Q: What is the target, and where does the binder sit?

A: It is a bacterial AMP-binding enzyme, possibly just one domain of it. An antibody Fv sits against a loop bearing histidine, glutamate and tryptophan, and against neighboring strands and helices.

Q: Here is the target sequence: MIIRGGENIYPREIEDLLFTHDSVADVSVVGLPHHEWGEIVAAFVQARPGATLTPDDLISHCAGRIASYKIPQVWEFVAKFPQTASGKIQKFALRDHYLSRAGQRLQPDDTDRREA

And here is the starting Fv: VH: DVQLQESGPSLVKPSQTLSLTCSVTGDSVTSGAWSWIRKFPGNRLEYMGYVKDDGSIYYNPSLKSRISITRDTSKNQYYLDLNSVTTEDTATYYCANLAKGYWGQGTLVTVSA VL: DIVLTQSPATLSVTPGNSVSLSCRASQSVQSFLHWYQQKSHESPRLLIKFASQLHSGIPSRFSGSGSGTDFTLSINSVETEDFGMYFCQQSFRPPDTFGGGTKLEIK

Folding the sequences together gives this model.
């Protein structure tokens, strides 16, 4: 369960809808931390071989089929998902990979002070 | 039914501390991030900082040496203290929860000798 | 800090016509761009979140588009209640920053 701005968002609902798109081979939806929203919704998508797929294609696919606040804010296209020996997608590995990339921070560097 | 209400002095002398209270009804200050934002004459908005649900605090680096944001969860209030004010701190001050779209009505604070 | 530049500074429109307001970021904010309306003597009102998501209770004549650095707020068939100031705000990289605003006024 992802909590964005106090709203409950269930990854499975979004994954099931995205799987209905003809060009989607696989998908995993996870929460990413955000300094104001708590969590935001990220979709990691594997396109079928030879398909061209953009975030706008997938946003249009979702429009009118789920509440607009459930539509992912972050879209990442992956060639291959990290999997366990049993074939389960490792959502934690996807999240860690995204958060470690390219200097982008959704959290401030110096917010470590806590209330007494 | 969520309401945010700023309270505090409307006039503060230079070098003093500006202190404001935000009273929240209809939601808990332990839920989400609770911010202070100010609007200068000329319509420029500045994000000042927040206190969030886990107790962590953020201050805009432009204000970091002068600003303090605290909360009192038993009163469902949070507070702004801005030290060593100058006339450049004259602004309308808002409390807000940006992610939920909540804003107080704003309070004009004038810094004048 | 990420600078948001709004244009035009003032936009005059006859009620019933449609308008578009621009917000440009100094670096990518991905989809973390939000739009607010502020009428005289009122608090800001959240209209659009995450570039294109209509906030609860906002009329459907408001819409948003864009990603990265270039964003547009569109108002289809402007009503008299829509006149006022419009601000964009980014929440991608702290500190959050606001645009300088666009004043929408009657032509």
């Amino acid at each position: 369960m992802i909590i964005r701005g106090g709203e409950n968002i269930y990854p499975r609902e979004i994954e099931d809808l995205l799987f209905t798109h003809d060009s989607v081979a696989d998908v995993s939806v996870v929460g990413l931390p955000h300094h104001e929203w708590g969590e935001i919704v990220a979709a990691f998508v594997q396109a079928r071989p030879g398909a061209t797929l953009t975030p706008d294609d997938l946003i249009s696919h979702c429009a009118g089929r789920i509440a607009s606040y459930k539509i992912p804010q972050v879209w990442e296209f992956v060639a291959k998902f990290p999997q366990t020996a049993s074939g389960k997608i490792q959502k934690f590995a996807l999240r860690d990979h995204y958060l470690s990339r390219a200097g982008q921070r959704l959290q401030p560097d110096d917010t470590d002070r806590r209330e007494a | 039914d969520v309401q945010l209400q700023e309270s505090g002095p409307s006039l503060v002398k230079p070098s003093q501390t500006l202190s404001l209270t935000c009273s929240v009804t209809g939601d808990s200050v332990t839920s989400g991030a609770w911010s202070w934002i100010r609007k200068f004459p000329g319509n420029r908005l500045e994000y000042m900082g927040y206190v969030k649900d886990d107790g962590s605090i953020y201050y805009n680096p432009s204000l970091k040496s002068r600003i303090s944001i605290t909360r009192d969860t038993s009163k469902n209030q949070y507070y702004l203290d801005l030290n060593s004010v100058t006339t450049e701190d004259t602004a309308t001050y808002y409390c807000a929860n940006l992610a939920k779209g909540y804003w107080g009505q704003g309070t004009l604070v004038t810094v004048s000798a | 800090d990420i600078v948001l530049t709004q244009s035009p500074a003032t936009l005059s429109v006859t009620p019933g016509n449609s308008v578009s307001l621009s917000c440009r970021a100094s670096q990518s904010v991905q989809s973390f761009l939000h739009w607010y309306q502020q009428k005289s003597h009122e608090s800001p009102r959240l209209l659009i979140k995450f570039a294109s998501q209509l906030h609860s209770g906002i009329p459907s004549r408001f819409s948003g588009s864009g990603s990265g650095t270039d964003f547009t707020l569109s108002i289809n068939s402007v009503e008299t209640e829509d006149f006022g100031m419009y601000f964009c705000q980014q929440s991608f990289r702290p500190p959050d920053t606001f645009g300088g605003g666009t004043k929408l006024e009657i032509k």

How do they meet?

A: Both antibody chains gather around the target loop H34, H35, E36 and W37, while the light chain also reaches target R4, I40, Q73 and V74. All structures and binding effects here are computed, not measured in a laboratory. Numbering is sequential along each chain rather than by an antibody scheme, and each trial is compared with the incumbent, the best design so far.

Q: What does light F32M do in the first trial?

A: It is predicted to strengthen binding and is kept. In CDR-L1, phenylalanine lies against target H34, I40, V74 and L106. Methionine retains H34 and I40 and trades the others for Q73, while light Q30 gains a hydrogen bond to the backbone of target W75. The flexible side chain may let the loop settle more snugly.

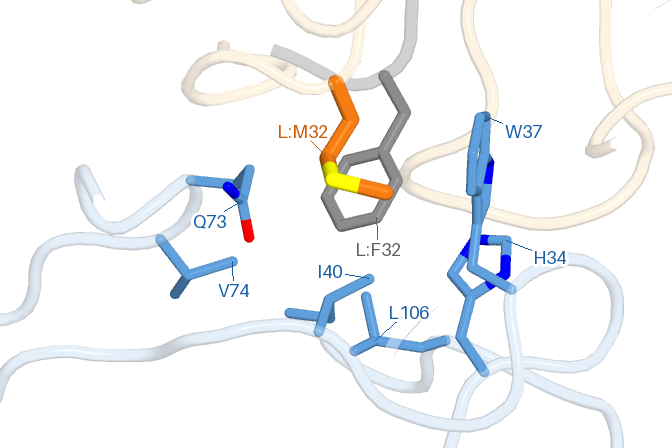
Light F32M is shown near target H34, I40, Q73 and V74, with the old side chain gray, the new one orange and target residues blue. These views use one predicted model apiece and draw its polar contacts as dashes; some don't hold up in repeat predictions, and the text doesn't count them.

Q: And light D96S?

A: That is computed to be strongly unfavorable, so the incumbent stands. The CDR-L3 aspartate hydrogen-bonds to target H35, despite the nearby negative charge of target E36. Serine would relieve that repulsion but may be too short for the bond; no reliable pose emerges to check this.

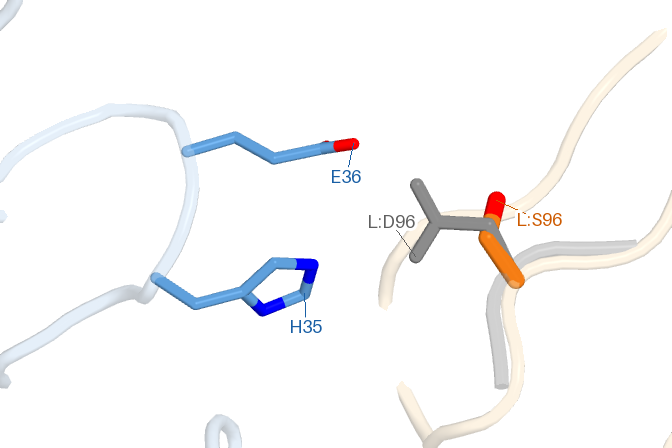
Light D96S is laid onto the earlier pose beside target H35 and E36.

Q: What about heavy K52H with light F50Y?

A: The pair is expected to hurt greatly and is dropped. Heavy K52, in CDR-H2, only grazes target H35 and Q107, whereas light F50, in CDR-L2, rests against target R4, W37 and Q73. An added hydroxyl might crowd that patch, but the variant's placement is uncertain and neither substitution is isolated.

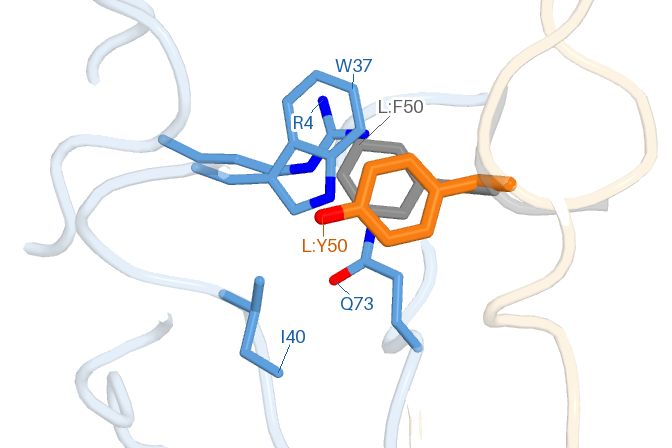
Light F50Y appears with target R4, W37, I40 and Q73.

Q: How do heavy L98D and light S31K fare?

A: By the model, this variant is far less likely to bind, and it is discarded. Heavy L98, in CDR-H3, touches target E36, which aspartate could repel. Light S31, in CDR-L1, pairs backbone to backbone with target Q73. With no dependable new pose, the cause stays open.

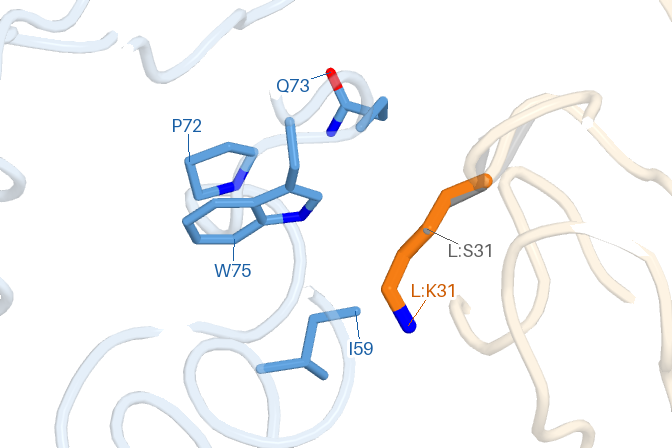
Light S31K is laid onto the earlier pose near target I59, Q73 and W75.

Q: What happens with light D96H?

A: It is predicted to weaken binding sharply, so aspartate stays. The model cannot place this variant with confidence. Plausibly the bulkier ring cannot replace the carboxylate as a partner for target H35.

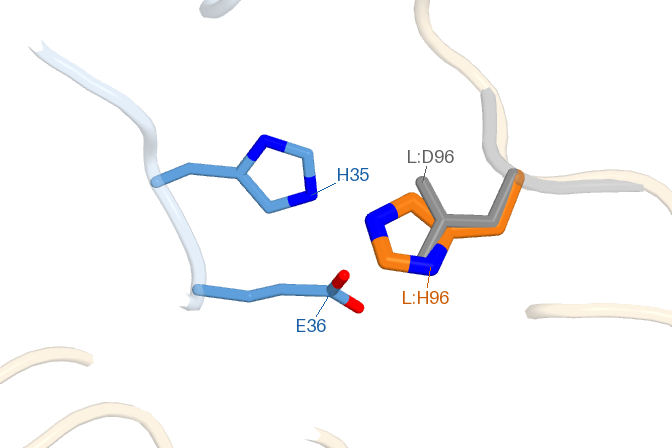
Light D96H is overlaid on the earlier pose with target H35 and E36.

Q: And heavy L98R together with light F50H?

A: They are computed to be unfavorable, and neither is kept. The binder adopts a different pose. Heavy 98 exchanges its contact with target E36 for a hydrogen bond to the backbone of target G6, and light 50 leaves target R4, W37 and Q73 to bond with E7. These polar contacts apparently do not repay the lost packing.

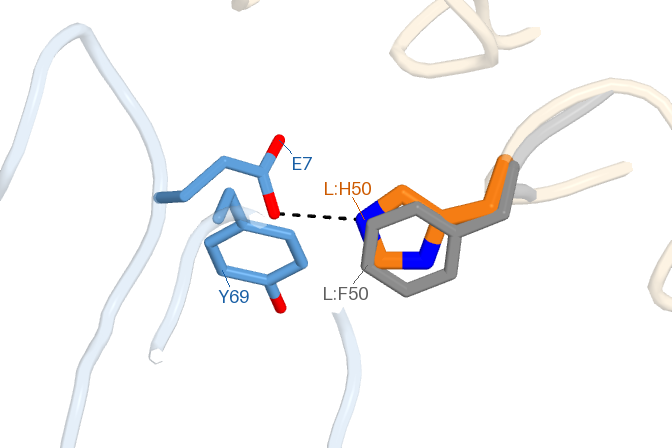
Light F50H is shown near target E7 and Y69, with the old binder laid onto the new pose.

Q: What comes of heavy Y50F with heavy L98Y?

A: This combination is expected to hurt, leaving the incumbent in place. In CDR-H2, phenylalanine keeps tyrosine's contact with target H35 and adds P108, while heavy Y98 touches target E36 as leucine does. The contacts do not explain the loss.

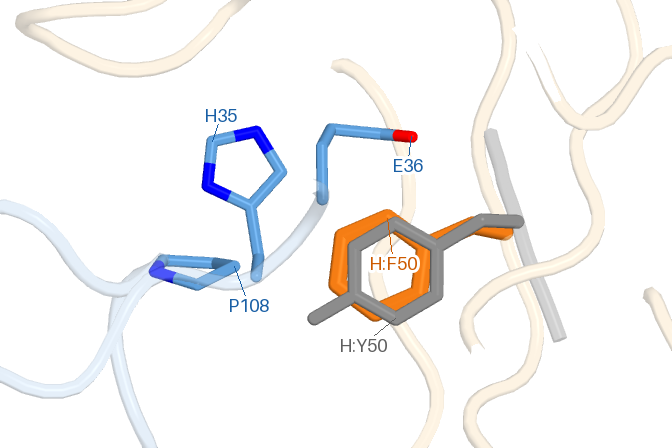
Heavy Y50F appears beside target H35, E36 and P108.

Q: How about light S31L and light P94L?

A: Together they are predicted to strengthen binding, and both carry forward. Light L31 preserves the backbone bond to target Q73 and reaches I59, a natural hydrophobic partner. In CDR-L3, light 94 moves from target L106, Q107 and P108 to H35. Either new contact could outweigh the packing lost elsewhere, including heavy Y58 against target P108.

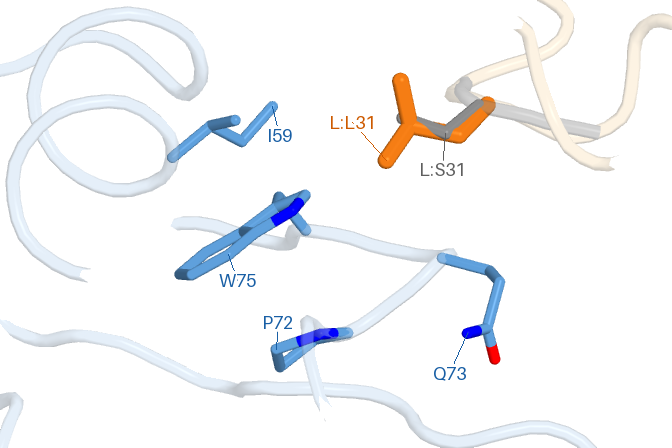
Light S31L is shown among target I59, P72, Q73 and W75.

Q: What does light D96A do?

A: The substitution is computed to be unfavorable and is set aside. Alanine loses the hydrogen bond to target H35 and makes no lasting contact of its own. Along with serine and histidine, it suggests that aspartate's bond is worth the repulsion from target E36.

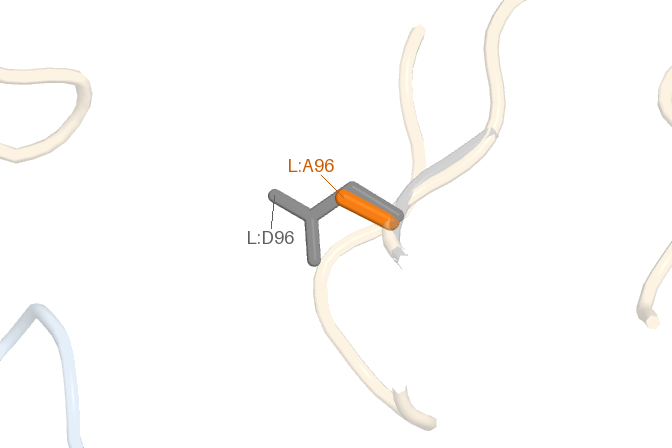
Light D96A is shown with the old binder laid onto the new pose.

Q: And heavy L98G with light S91D?

A: This design is more likely to bind, by the model, and becomes the incumbent. Where leucine simply leans on target E36, the backbones of heavy G98 and A99 now hydrogen-bond to it, perhaps because glycine makes room. In CDR-L3, light D91 keeps serine's backbone bond to target H34, nestles against that residue and adds a hydrogen bond to target W37, whose ring NH suits a carboxylate. The trial cannot divide the credit.

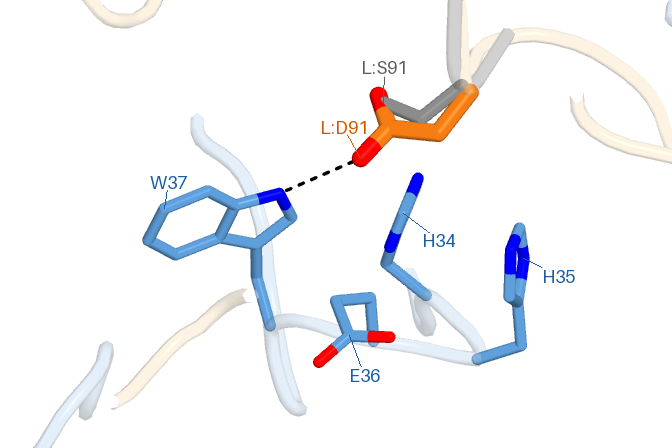
Light S91D is shown with target H34, H35, E36 and W37, the old binder laid onto the new pose.

Q: What follows from light L94K?

A: It is expected to hurt, so leucine remains. Lysine still touches target H35 and adds a salt bridge to D112, while heavy R71 gains one to target E115. Those gains leave the result unexplained, though exposed salt bridges often contribute little.

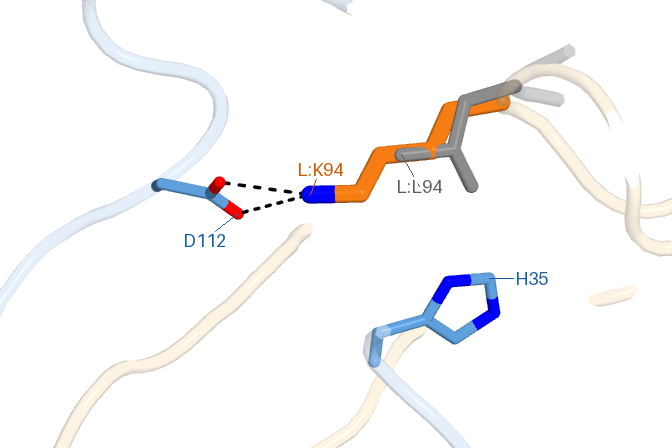
Light L94K appears with target H35 and D112.

Q: And light D91P?

A: Proline is predicted to weaken binding and is not adopted. The backbone bond to target H34 survives, but the packing there and the bond to W37 vanish, as do the bonds from heavy G98 and A99 to target E36. The aspartate may thus help both chains hold this loop.

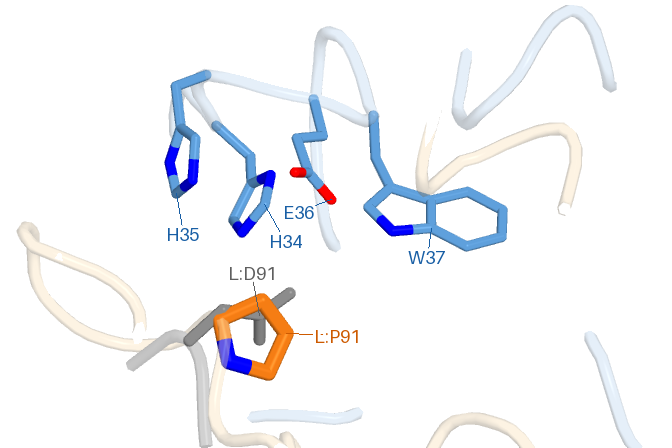
Light D91P is shown beside target H34, H35, E36 and W37.

Q: How does heavy Y59R fare?

A: Predicted binding is essentially unchanged, and the incumbent stays. This CDR-H2 tyrosine has no stable target contact, whereas arginine forms a salt bridge with target D112. The cost of taking both charges from water may cancel their attraction.

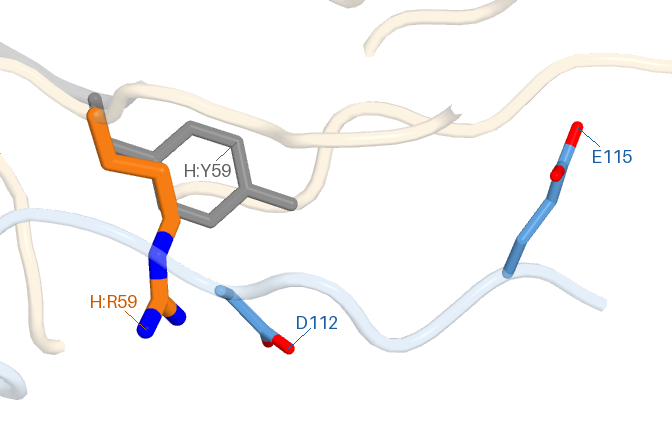
Heavy Y59R appears near target D112 and E115.

Q: What about light R93K?

A: It is computed to be about neutral, and arginine is retained. That CDR-L3 arginine hydrogen-bonds to the backbone of target A102, while lysine merely brushes R105. Light F50 loses target R4, but heavy I57 and Y59 gain contact with target R114, possibly compensating.

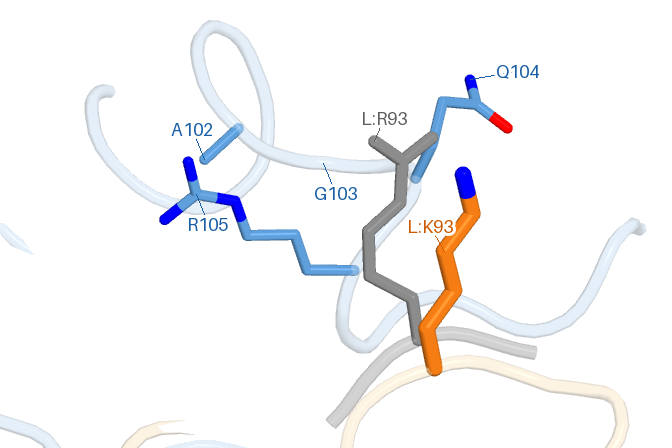
Light R93K is shown with target A102, G103, Q104 and R105.

Q: And light L31Y with light D91N?

A: The model makes this variant much less likely to bind, and it is rejected. Tyrosine keeps leucine's contacts, adds target W75 and hydrogen-bonds to target D56, which loses its bond to light S67. Asparagine still holds target H34 but bonds to E36 instead of W37, and light H34 loses its contact with target W37 too. A looser hold on that tryptophan may matter, though the tyrosine could also be responsible.

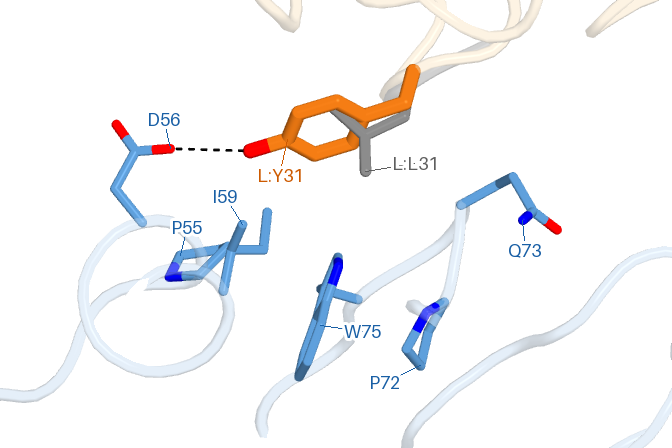
Light L31Y is shown among target D56, I59, Q73 and W75.

Q: Which design is best overall?

A: The one carrying heavy L98G and light S31L, F32M, S91D and P94L. By the model it is far more likely to bind than the start, and its interface is predicted with confidence.

Its sequence is: VH: DVQLQESGPSLVKPSQTLSLTCSVTGDSVTSGAWSWIRKFPGNRLEYMGYVKDDGSIYYNPSLKSRISITRDTSKNQYYLDLNSVTTEDTATYYCANGAKGYWGQGTLVTVSA VL: DIVLTQSPATLSVTPGNSVSLSCRASQSVQLMLHWYQQKSHESPRLLIKFASQLHSGIPSRFSGSGSGTDFTLSINSVETEDFGMYFCQQDFRLPDTFGGGTKLEIK

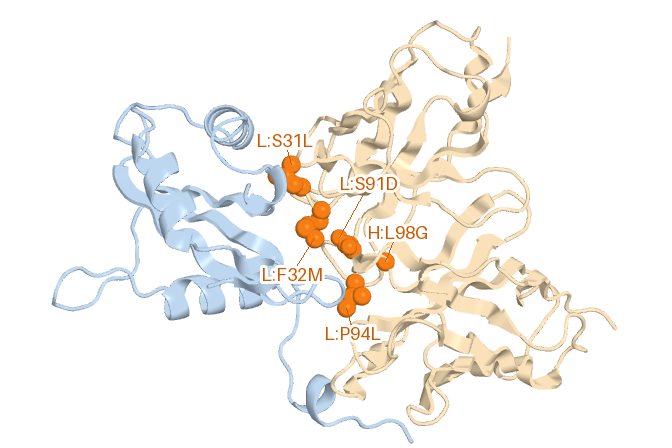
The whole final complex shows the target in pale blue and the binder in pale orange, with side chains that differ from the start as orange spheres.

Q: What does this target want from a binder?

A: The predictions favor a close hold on the target loop from H34 to W37: aspartate at light 96 for target H35, aspartate at light 91 for target H34 and W37, and small residues at heavy 98 and 99 offering backbone bonds to target E36. Around these they favor nonpolar side chains, with light M32 against target H34 and I40, light F50 against target W37, light L31 against target I59 and light L94 against target H35. The preferences at heavy 98 and light 31 and 50 rest only on paired substitutions.

They disfavor replacing light D96, proline at light 91 and lysine at light 94, and they show no reward for added salt bridges to target D112 at the edge of the site.